# Minibinder design against pseudaminic acid cytidylyltransferase

The target is pseudaminic acid cytidylyltransferase from Alteromonadales: MNVAIIPARAGSKRIPHKNIKHFAGKPIIAYSIEQALASDAIDEVIVSTDSEKIAEIAQQYGAKTPFLRPASLAQDDTPTMPVISHALSQLSLNHVIENVCLIYPAAPLISSFDIDAAYSQWITTDKDYIFSVVSYASPIQRALYFNERNELAMLFESNLNKRSQELTHTFHDAGMFYWGRKDAFQEERVVYSTRASVYELSRWKSQDIDTPEDWDYAERLYKISVSSD

The starting design is an 81-residue minibinder: MRIYPVILKDGRLAASVMFYKGKFYIYDKANQNSYVEGTREEFEAPEDSELSEEDIRQIAEAAANGVPEYEGENFTMKKVR

Predicted structure:
């Protein structure tokens, strides 16, 4: 079976109660749960949380919470992969898991079509992972900064005189969803490697939400997206 | 949803086909971020495809009918999901 795992801890420093704060009329986690449930590729939707309150809300939106996450795996500095491998160890007691979709809890622009399309591209390969990415608004090769003497410099000076079409296409992790084989997640294999492929999203679909300003921006994007429908 | 890897007779993956809500989506290996969308009657071969127009027509028919596998002259396909 294919399982979606949505890691959603109670603690958040920048946005209090982030994972259950209302976004456009619903708890933000509800968007991730609902689109995961609408996916044809996902058989079960699991929320990993340390909070009984988050578990209750997740269940109201149709997700399963068959375990509580230990507090030792719910700290500010807890890496994501140990959280997923813990969830798989709990689920494997009663399930034969083939593939895993890690879905971030604050991804209100996620779509079941993109989840399914990424799965369809990846499942035909021998790759460990496929994950959502987004292009840079400007080529990263042209990144500028101020050096230690507070002088303007290029981060990658070898590209100074290259034309845009001479630059390699670049992208970054969208922070939305990650398909992978059960053993790849269980063994915590590196995601950024030659054993991964990528699913490139339109830039408007991806917005990491770490600050209240990010939240307001994402709500504006969401309202535009539903108005176009 | 139905998913078919399309494998050339030499063993190379030529395309991944998704049949989803009455539409075809072909992921071409040469263009990892592009799908060719179509219906059974309006499906066209991707540009620079190693699959002929006849191959694409057979693939579309097999995927629409949900066959577990199909063997064409130049390719094979087996349903994954």
């Amino acid at each position: 079976m294919n399982v979606a795992i949505i890691p959603a801890r109670a603690g958040s420093k920048r946005i209090p109660h982030k994972n259950i704060k209302h976004f456009a009329g619903k708890p933000i986690i509800a968007y991730s749960i609902e689109q995961a449930l609408a996916s044809d590729a996902i058989d079960e939707v699991i929320v990993s949380t340390d909070s009984e309150k988050i578990a209750e809300i997740a269940q109201q939106y149709g997700a399963k919470t068959p375990f509580l996450r230990p507090a030792s795996l719910a700290q500010d500095d807890t890496p994501t992969m140990p959280v997923i491998s813990h969830a798989l160890s709990q689920l494997s007691l009663n399930h034969v898991i083939e593939n895993v979709c890690l879905i971030y809890p604050a991804a209100p622009l996620i779509s079941s079509f993109d989840i399914d399309a990424a799965y369809s591209q990846w499942i035909t390969t021998d790759k460990d992972y496929i994950f959502s990415v987004v292009s840079y608004a400007s080529p990263i090769q042209r990144a500028l900064y101020f050096n230690e003497r507070n002088e303007l410099a290029m981060l990658f000076e070898s590209n100074l005189n290259k034309r845009s079409q001479e630059l390699t296409h670049t992208f970054h992790d969208a922070g939305m969803f990650y398909w992978g084989r059960k053993d790849a997640f269980q063994e915590e294999r590196v995601v950024y490697s030659t054993r991964a492929s990528v699913y490139e999203l339109s830039r408007w679909k991806s917005q990491d939400i770490d600050t209240p300003e990010d939240w307001d921006y994402a709500e504006r994007l969401y309202k535009i997206s539903v108005s176009s429908d | 949803m139905r998913i078919y890897p399309v494998i050339l007779k030499d063993g190379r993956l030529a395309a991944s086909v998704m049949f989803y809500k009455g539409k075809f989506y072909i992921y071409d290996k040469a263009n990892q971020n592009s799908y060719v969308e179509g219906t059974r009657e309006e499906f066209e071969a991707p540009e620079d495809s190693e699959l002929s127009e006849e191959d694409i027509r057979q693939i579309a028919e097999a995927a629409a009918n949900g066959v577990p596998e199909y063997e064409g002259e130049n390719f094979t396909m087996k349903k994954v999901r």

The site centers on a helical stretch of the target that presents S112, F113, D116, A117, Y119, S120, Q121 and I123. Target loop residues D40, A41, T124 and T125 and strand residue N2 lie around it. The binder meets this surface mainly through its strands.

All structures and outcomes here come from computational prediction, with nothing measured. Each variant is built on and compared with the parent, the best design at that point, and every substitution is in the binder.

## 1. M18I

M18, on the binder's second strand, lies against target F113, A117 and S120. In the modelled complex, M18I is a strongly affinity-reducing change. No reliable binding pose emerges. Isoleucine is also hydrophobic, but it is shorter and branches next to the backbone, so it may be unable to follow the helix surface as methionine does.

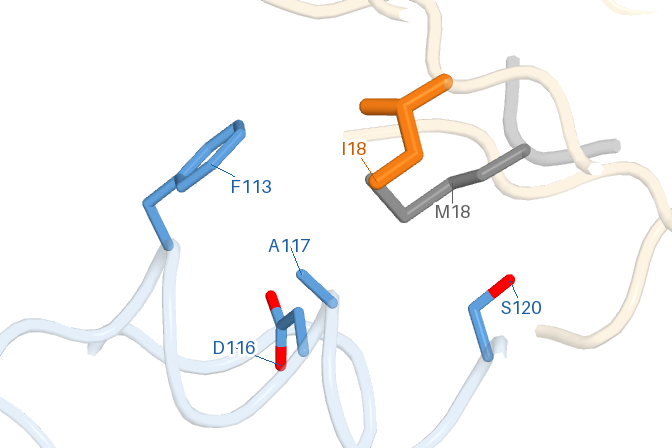
M18I beside target F113, D116, A117 and S120, with the old side chain in gray, the new one in orange and target residues in blue. These views use one predicted model apiece and draw its polar contacts as dashes; the text counts only contacts that most of the models share.

## 2. P5A

P5, on the binder's first strand, rests on target T124. P5A seems to help predicted binding greatly. A5 keeps that contact, while binder S16 trades a hydrogen bond to the backbone of target S120 for bonds to the Q121 backbone and T124. Binder M1 and R81 lose backbone hydrogen bonds to target D40 and A41, respectively. Proline lacks an amide hydrogen and fits strands poorly, so removing it plausibly lets the sheet settle better. This variant becomes the parent.

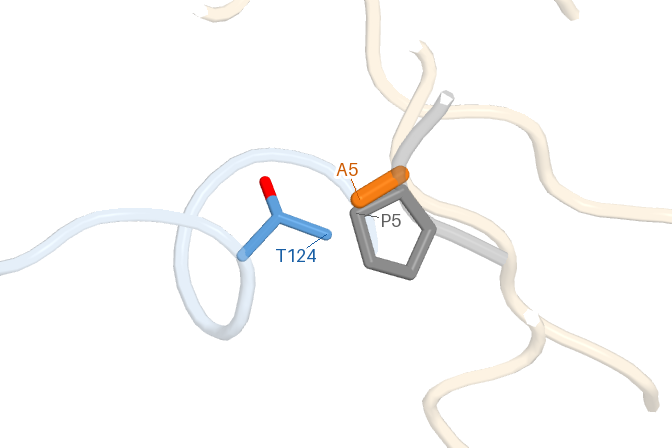
P5A beside target T124.

## 3. M18K/Y25L

Binder M18 now touches target F113, D116, A117 and S120, and Y25, on the third strand, leans on target F113. The M18K/Y25L variant is predicted to bind far less strongly. The model cannot place it with confidence. A charge on a partly nonpolar patch and the loss of an aromatic ring beside F113 could each be costly, but their effects cannot be separated.

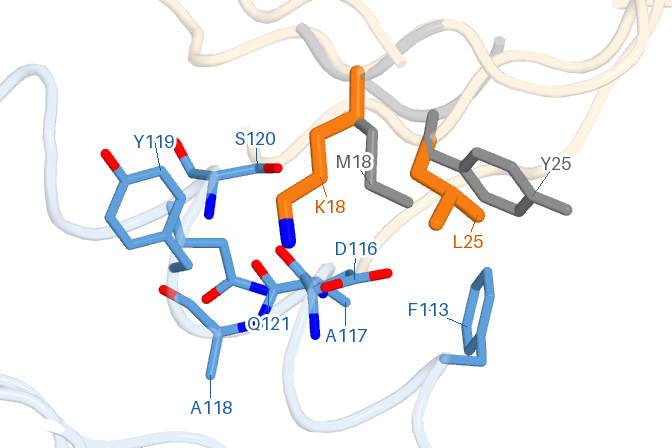
M18K/Y25L laid onto the parent's pose, with target F113 and D116 through Q121.

## 4. M18I

The same substitution returns on the P5A parent, where M18 spans target F113, D116, A117 and S120. M18I is again predicted to be a strongly affinity-reducing change. It yields no dependable pose, so the gain from P5A does not appear to offset a poor shape at position 18.

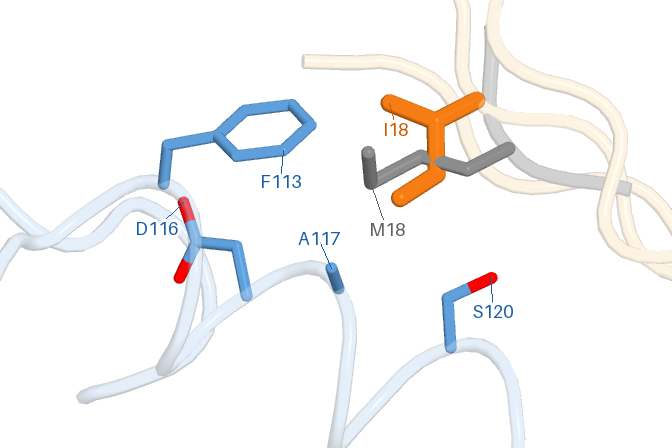
M18I beside target F113, D116, A117 and S120.

## 5. S16Q/N33K

Binder S16, on the second strand, hydrogen-bonds to target T124 and the Q121 backbone, while loop residue N33 only grazes target E200. Together, S16Q/N33K seem to hurt predicted binding badly. Q16 keeps those hydrogen bonds and adds packing on Q121, and K33 finds no stable partner. Lost contacts do not explain the drop. Glutamine may be too bulky here, though the lysine could also contribute.

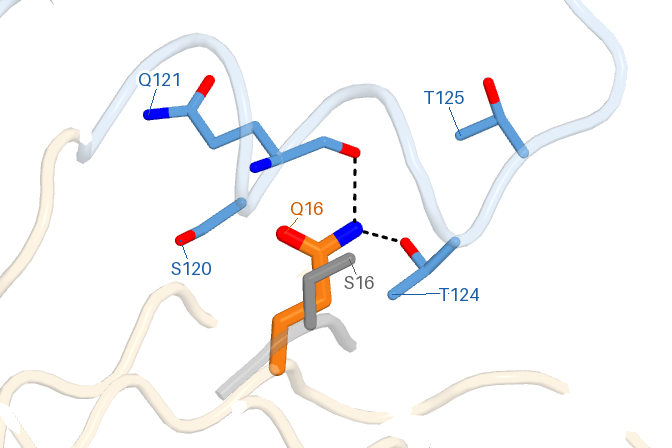
S16Q beside target S120, Q121, T124 and T125.

## 6. R81Y

R81, which ends the binder's sixth strand, hydrogen-bonds to the backbone of target D40. The R81Y variant is expected to bind about as strongly as the parent. Y81 retains that bond and packs against target Y119, and binder M1 regains its bond to D40. The position appears not to need a positive charge, but the added contacts bring no clear gain, and the parent stays.

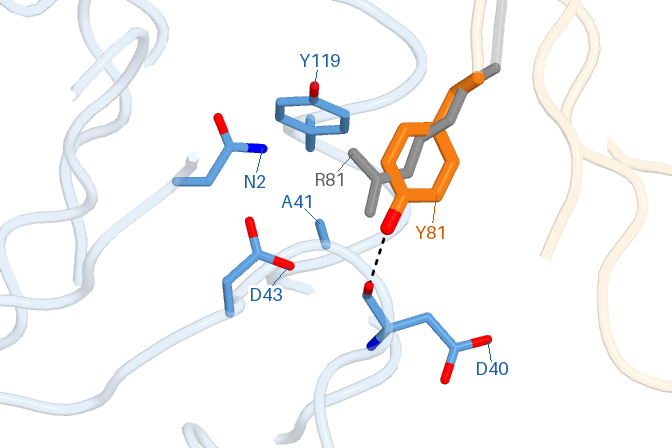
R81Y beside target N2, D40, A41, D43 and Y119.

## 7. M18V

Binder M18 covers target F113, D116, A117 and S120. In the model, M18V is a strongly affinity-reducing change. V18 reaches only S120, and new contacts from binder S16 to the target S120 backbone and from binder Y20 to target D40 do not compensate. As with isoleucine, a short, branched side chain seems unable to cover this patch.

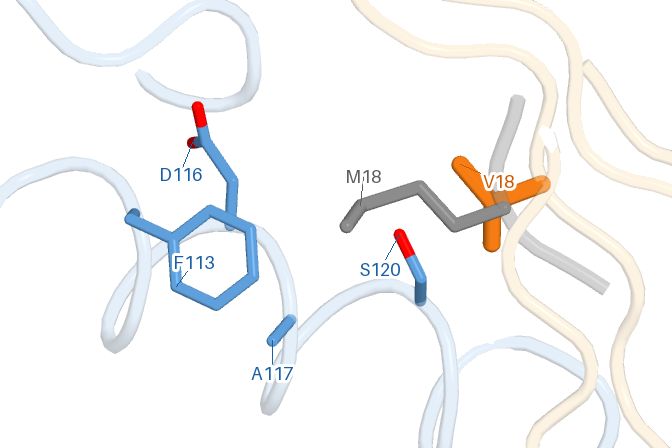
M18V beside target F113, D116, A117 and S120.

## 8. I3V/R81D

I3, on the binder's first strand, packs against target Y119, S120 and I123, and binder R81 bonds to the target D40 backbone. I3V/R81D seems neutral for predicted binding. V3 touches only S120, D81 just brushes Y119, and binder M1 recovers its bond to D40. Either both substitutions matter little or their effects cancel. Neither is carried forward from this variant.

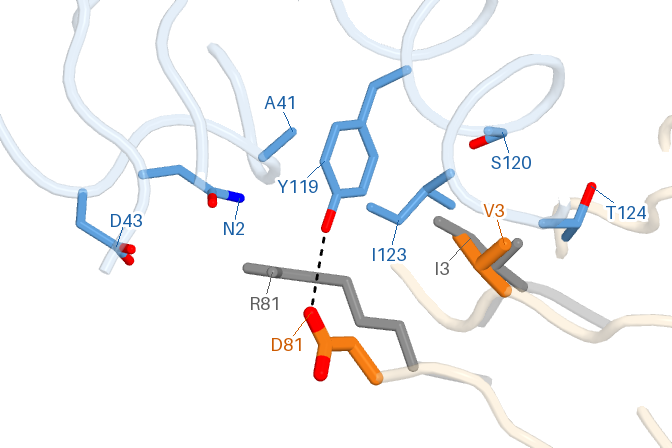
I3V/R81D beside target N2, A41, D43, Y119, S120, I123 and T124.

## 9. N31L

N31 sits in a binder loop with no consistent target contact. The N31L variant is predicted to bind about as strongly as the parent. Leucine finds no partner either, presumably because the position lies too far from the target. The parent is unchanged.

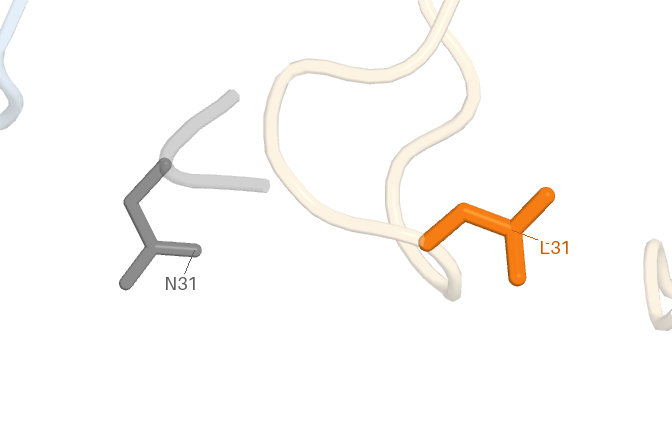
N31L, with the old binder laid onto the new pose and no target residue near enough to draw.

## 10. Y27S

Y27, on the binder's third strand, packs against target Q121. Y27S is computed to be an affinity-reducing change. S27 still touches Q121, and binder Y35 gains contacts with target A117 and Q121, but binder M18 loses target D116. The broad tyrosine ring probably covers Q121 and supports neighboring side chains better than serine can.

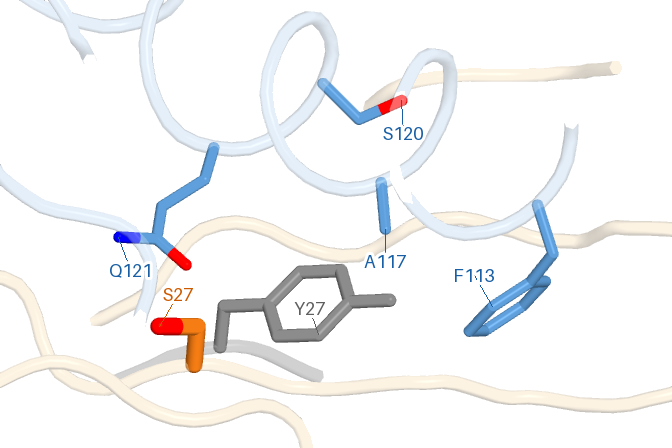
Y27S beside target F113, A117, S120 and Q121.

## 11. Y27A

Alanine now replaces the binder tyrosine that lies on target Q121. Y27A seems to hurt predicted binding. A27 keeps the contact and binder Y20 and Y35 gain packing on the helix, yet M18 again loses target D116. Polar and nonpolar small residues fare alike, which suggests that the missing bulk is what matters.

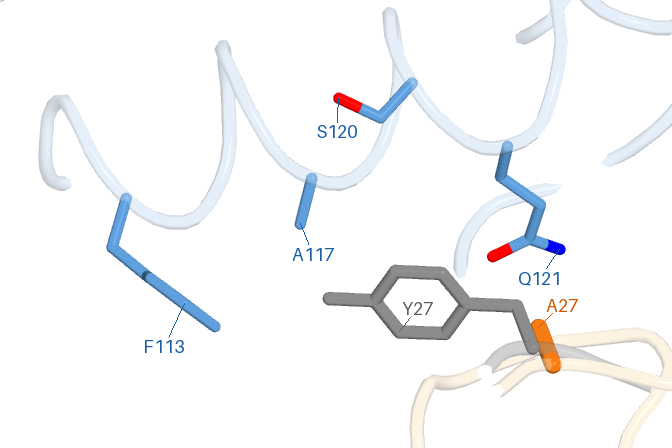
Y27A beside target F113, A117, S120 and Q121.

## 12. N33Y

Binder loop residue N33 makes only glancing contact with target E200. The N33Y variant probably binds about as strongly as the parent, according to the model. Y33 skims target H169 instead, and binder R81 picks up target A41. Position 33 seems too peripheral for a ring to add much, and the substitution is not kept.

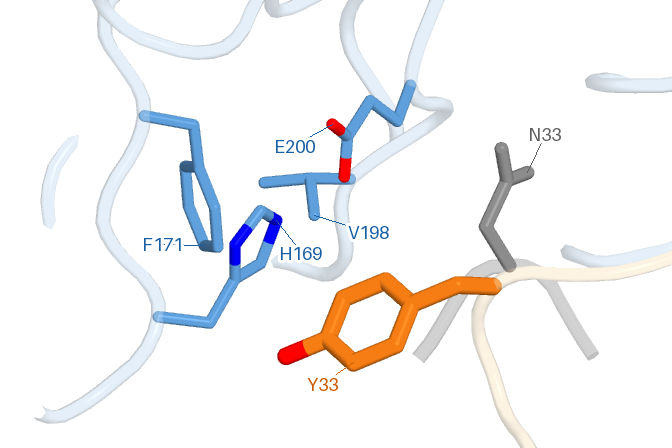
N33Y with target H169, F171, V198 and E200.

## 13. Y20R/R81F

Y20, on the binder's second strand, packs on target F113, and binder R81 bonds to the target D40 backbone. Y20R/R81F is predicted to be an affinity-enhancing change. R20 forms salt bridges with target D40 and D116, hydrogen-bonds to S112, and packs on F113 and D116. F81 lies against target A41 and Y119, while binder S16 loses its bond to the target Q121 backbone.

Arginine plausibly suits this acidic spot, and phenylalanine the less polar one, but neither is tested alone. Both pass into the new parent.

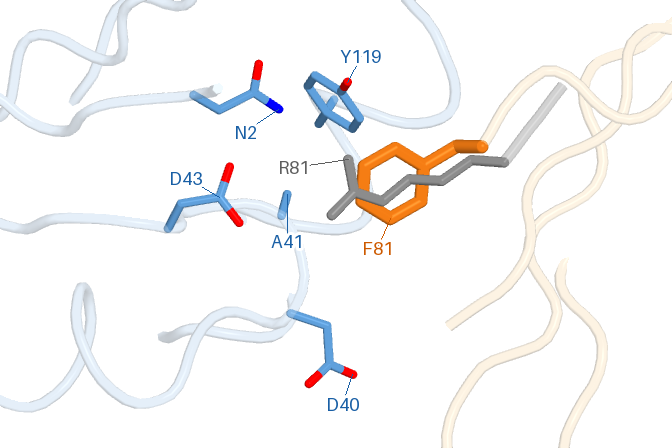
R81F beside target N2, D40, A41, D43 and Y119.

## 14. I3V

Binder I3 still contacts target Y119, S120 and I123. On this parent, I3V seems to help predicted binding. V3 keeps only S120, so the contacts do not explain the gain. The earlier I3V/R81D variant was neutral: aspartate may have masked a benefit, or valine may help only alongside R20 and F81. This variant becomes the parent.

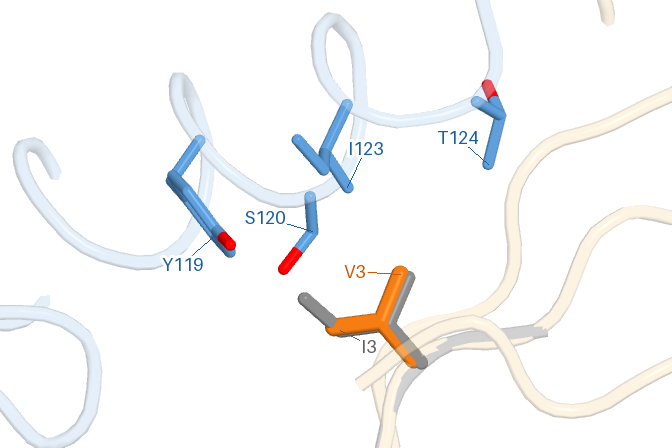
I3V beside target Y119, S120, I123 and T124.

## 15. S16L

In this parent, binder S16 hydrogen-bonds to both target T124 and the Q121 backbone. The S16L variant is expected to bind far less strongly. L16 packs on those residues without bonding to them. Binder A5 and L13 lose T124, and binder K29 loses its bond to the Q121 backbone, while binder K21 gains contacts with target A38 and D40. Since the glutamine variant also fared badly despite keeping the hydrogen bonds, small size probably matters as well as polarity.

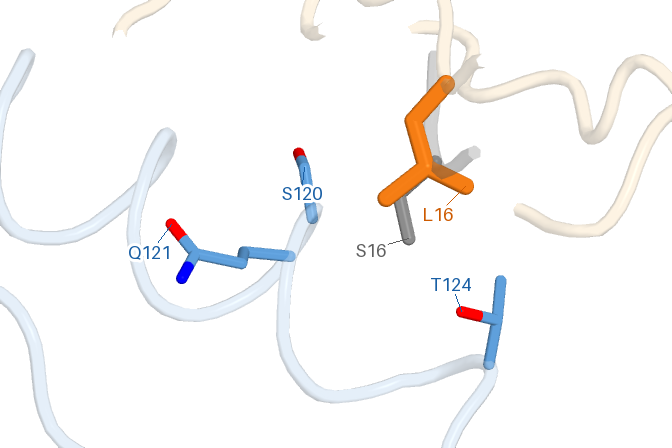
S16L beside target S120, Q121 and T124.

## 16. Y25V/F81L

Binder Y25 rests on target F113, and binder F81 on target D40, A41 and Y119. In the modelled complex, Y25V/F81L is a strongly affinity-reducing change. V25 still reaches F113, but L81 retains only Y119. Smaller side chains may leave both spots poorly covered. Position 81 tolerated varied residues on an earlier parent, which casts suspicion on Y25V without isolating it.

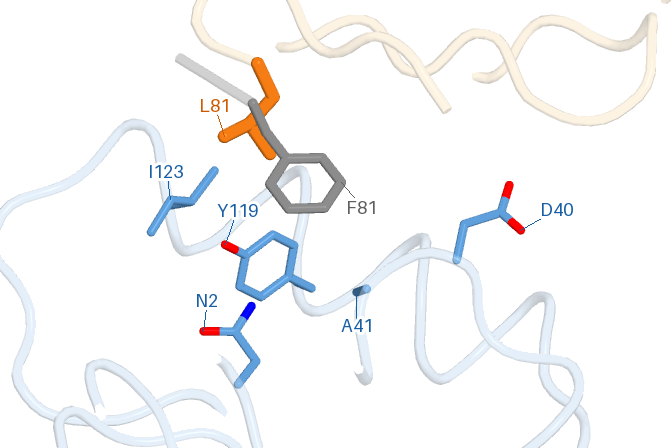
F81L beside target N2, D40, A41, Y119 and I123.

## 17. A5P/Y25E

Binder A5 touches target T124, and binder Y25 touches target F113. A5P/Y25E seems to hurt predicted binding. The binder adopts a different pose, with P5 against target Q60 and E25 making no lasting contact. Restoring proline reverses an earlier gain and glutamate is a poor match for a phenyl ring, so either could drive the shift.

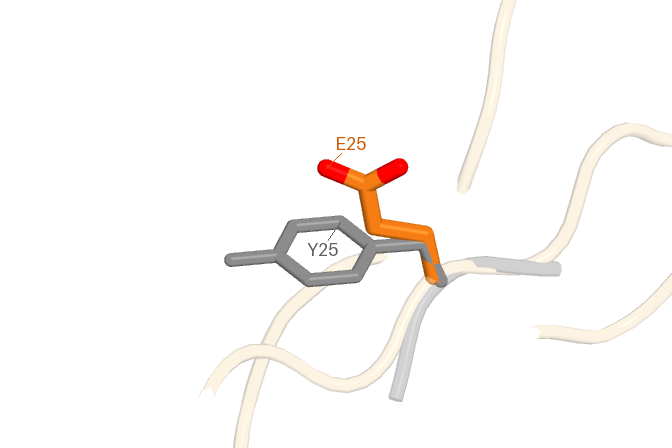
Y25E, with the old binder laid onto the new pose and no target residue near enough to draw.

## 18. L13F

L13, in a binder loop, packs against target T124. The L13F variant is predicted to bind less strongly. F13 keeps the contact, but hydrogen bonds from binder S16 to target T124 and from binder K29 to the target Q121 backbone disappear. The larger ring may crowd this end of the helix.

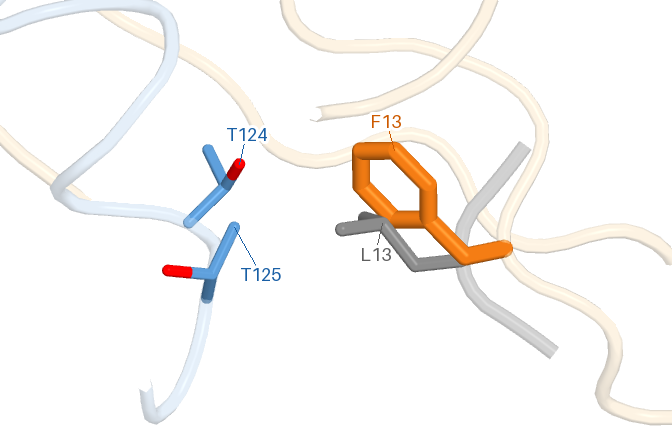
L13F beside target T124 and T125.

## The final design and what the target wants

The best design is variant 14, which carries I3V/P5A/Y20R/R81F. Its interface is modelled with confidence, and it is predicted to bind far better than the starting design.

Final sequence: MRVYAVILKDGRLAASVMFRKGKFYIYDKANQNSYVEGTREEFEAPEDSELSEEDIRQIAEAAANGVPEYEGENFTMKKVF

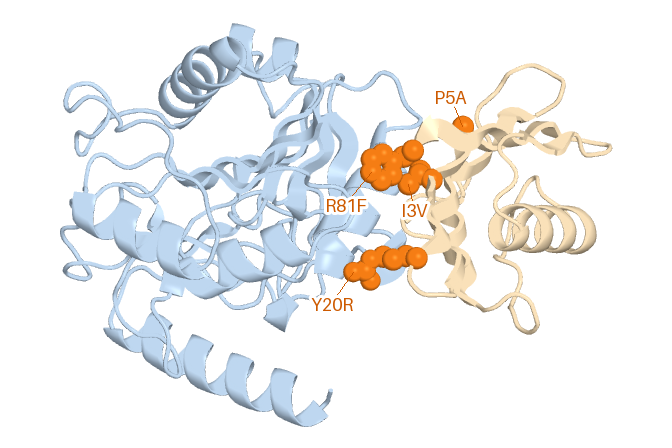
The final complex, with the target in pale blue, the binder in pale orange and side chains that differ from the start as orange spheres.

At the center, the predictions favor a long, unbranched, nonpolar side chain, binder M18, across target F113, D116, A117 and S120. They also favor keeping the rings of binder Y27 on target Q121 and Y25 on target F113, although Y25 was only ever changed alongside another residue.

Near target T124, they favor a close fit: alanine at binder position 5, leucine at 13, and a small hydrogen-bonding serine at 16. Toward the other end of the site, they favor the pairing of binder R20, against target S112 and D116, with F81, against target D40, A41 and Y119. With that pair present, valine is preferred to isoleucine at binder position 3. The substitutions tried alone at binder loop positions 31 and 33 make little difference.

The predictions argue against branching next to the backbone at binder position 18, proline at 5, extra bulk at 13 or 16, and small residues at 27.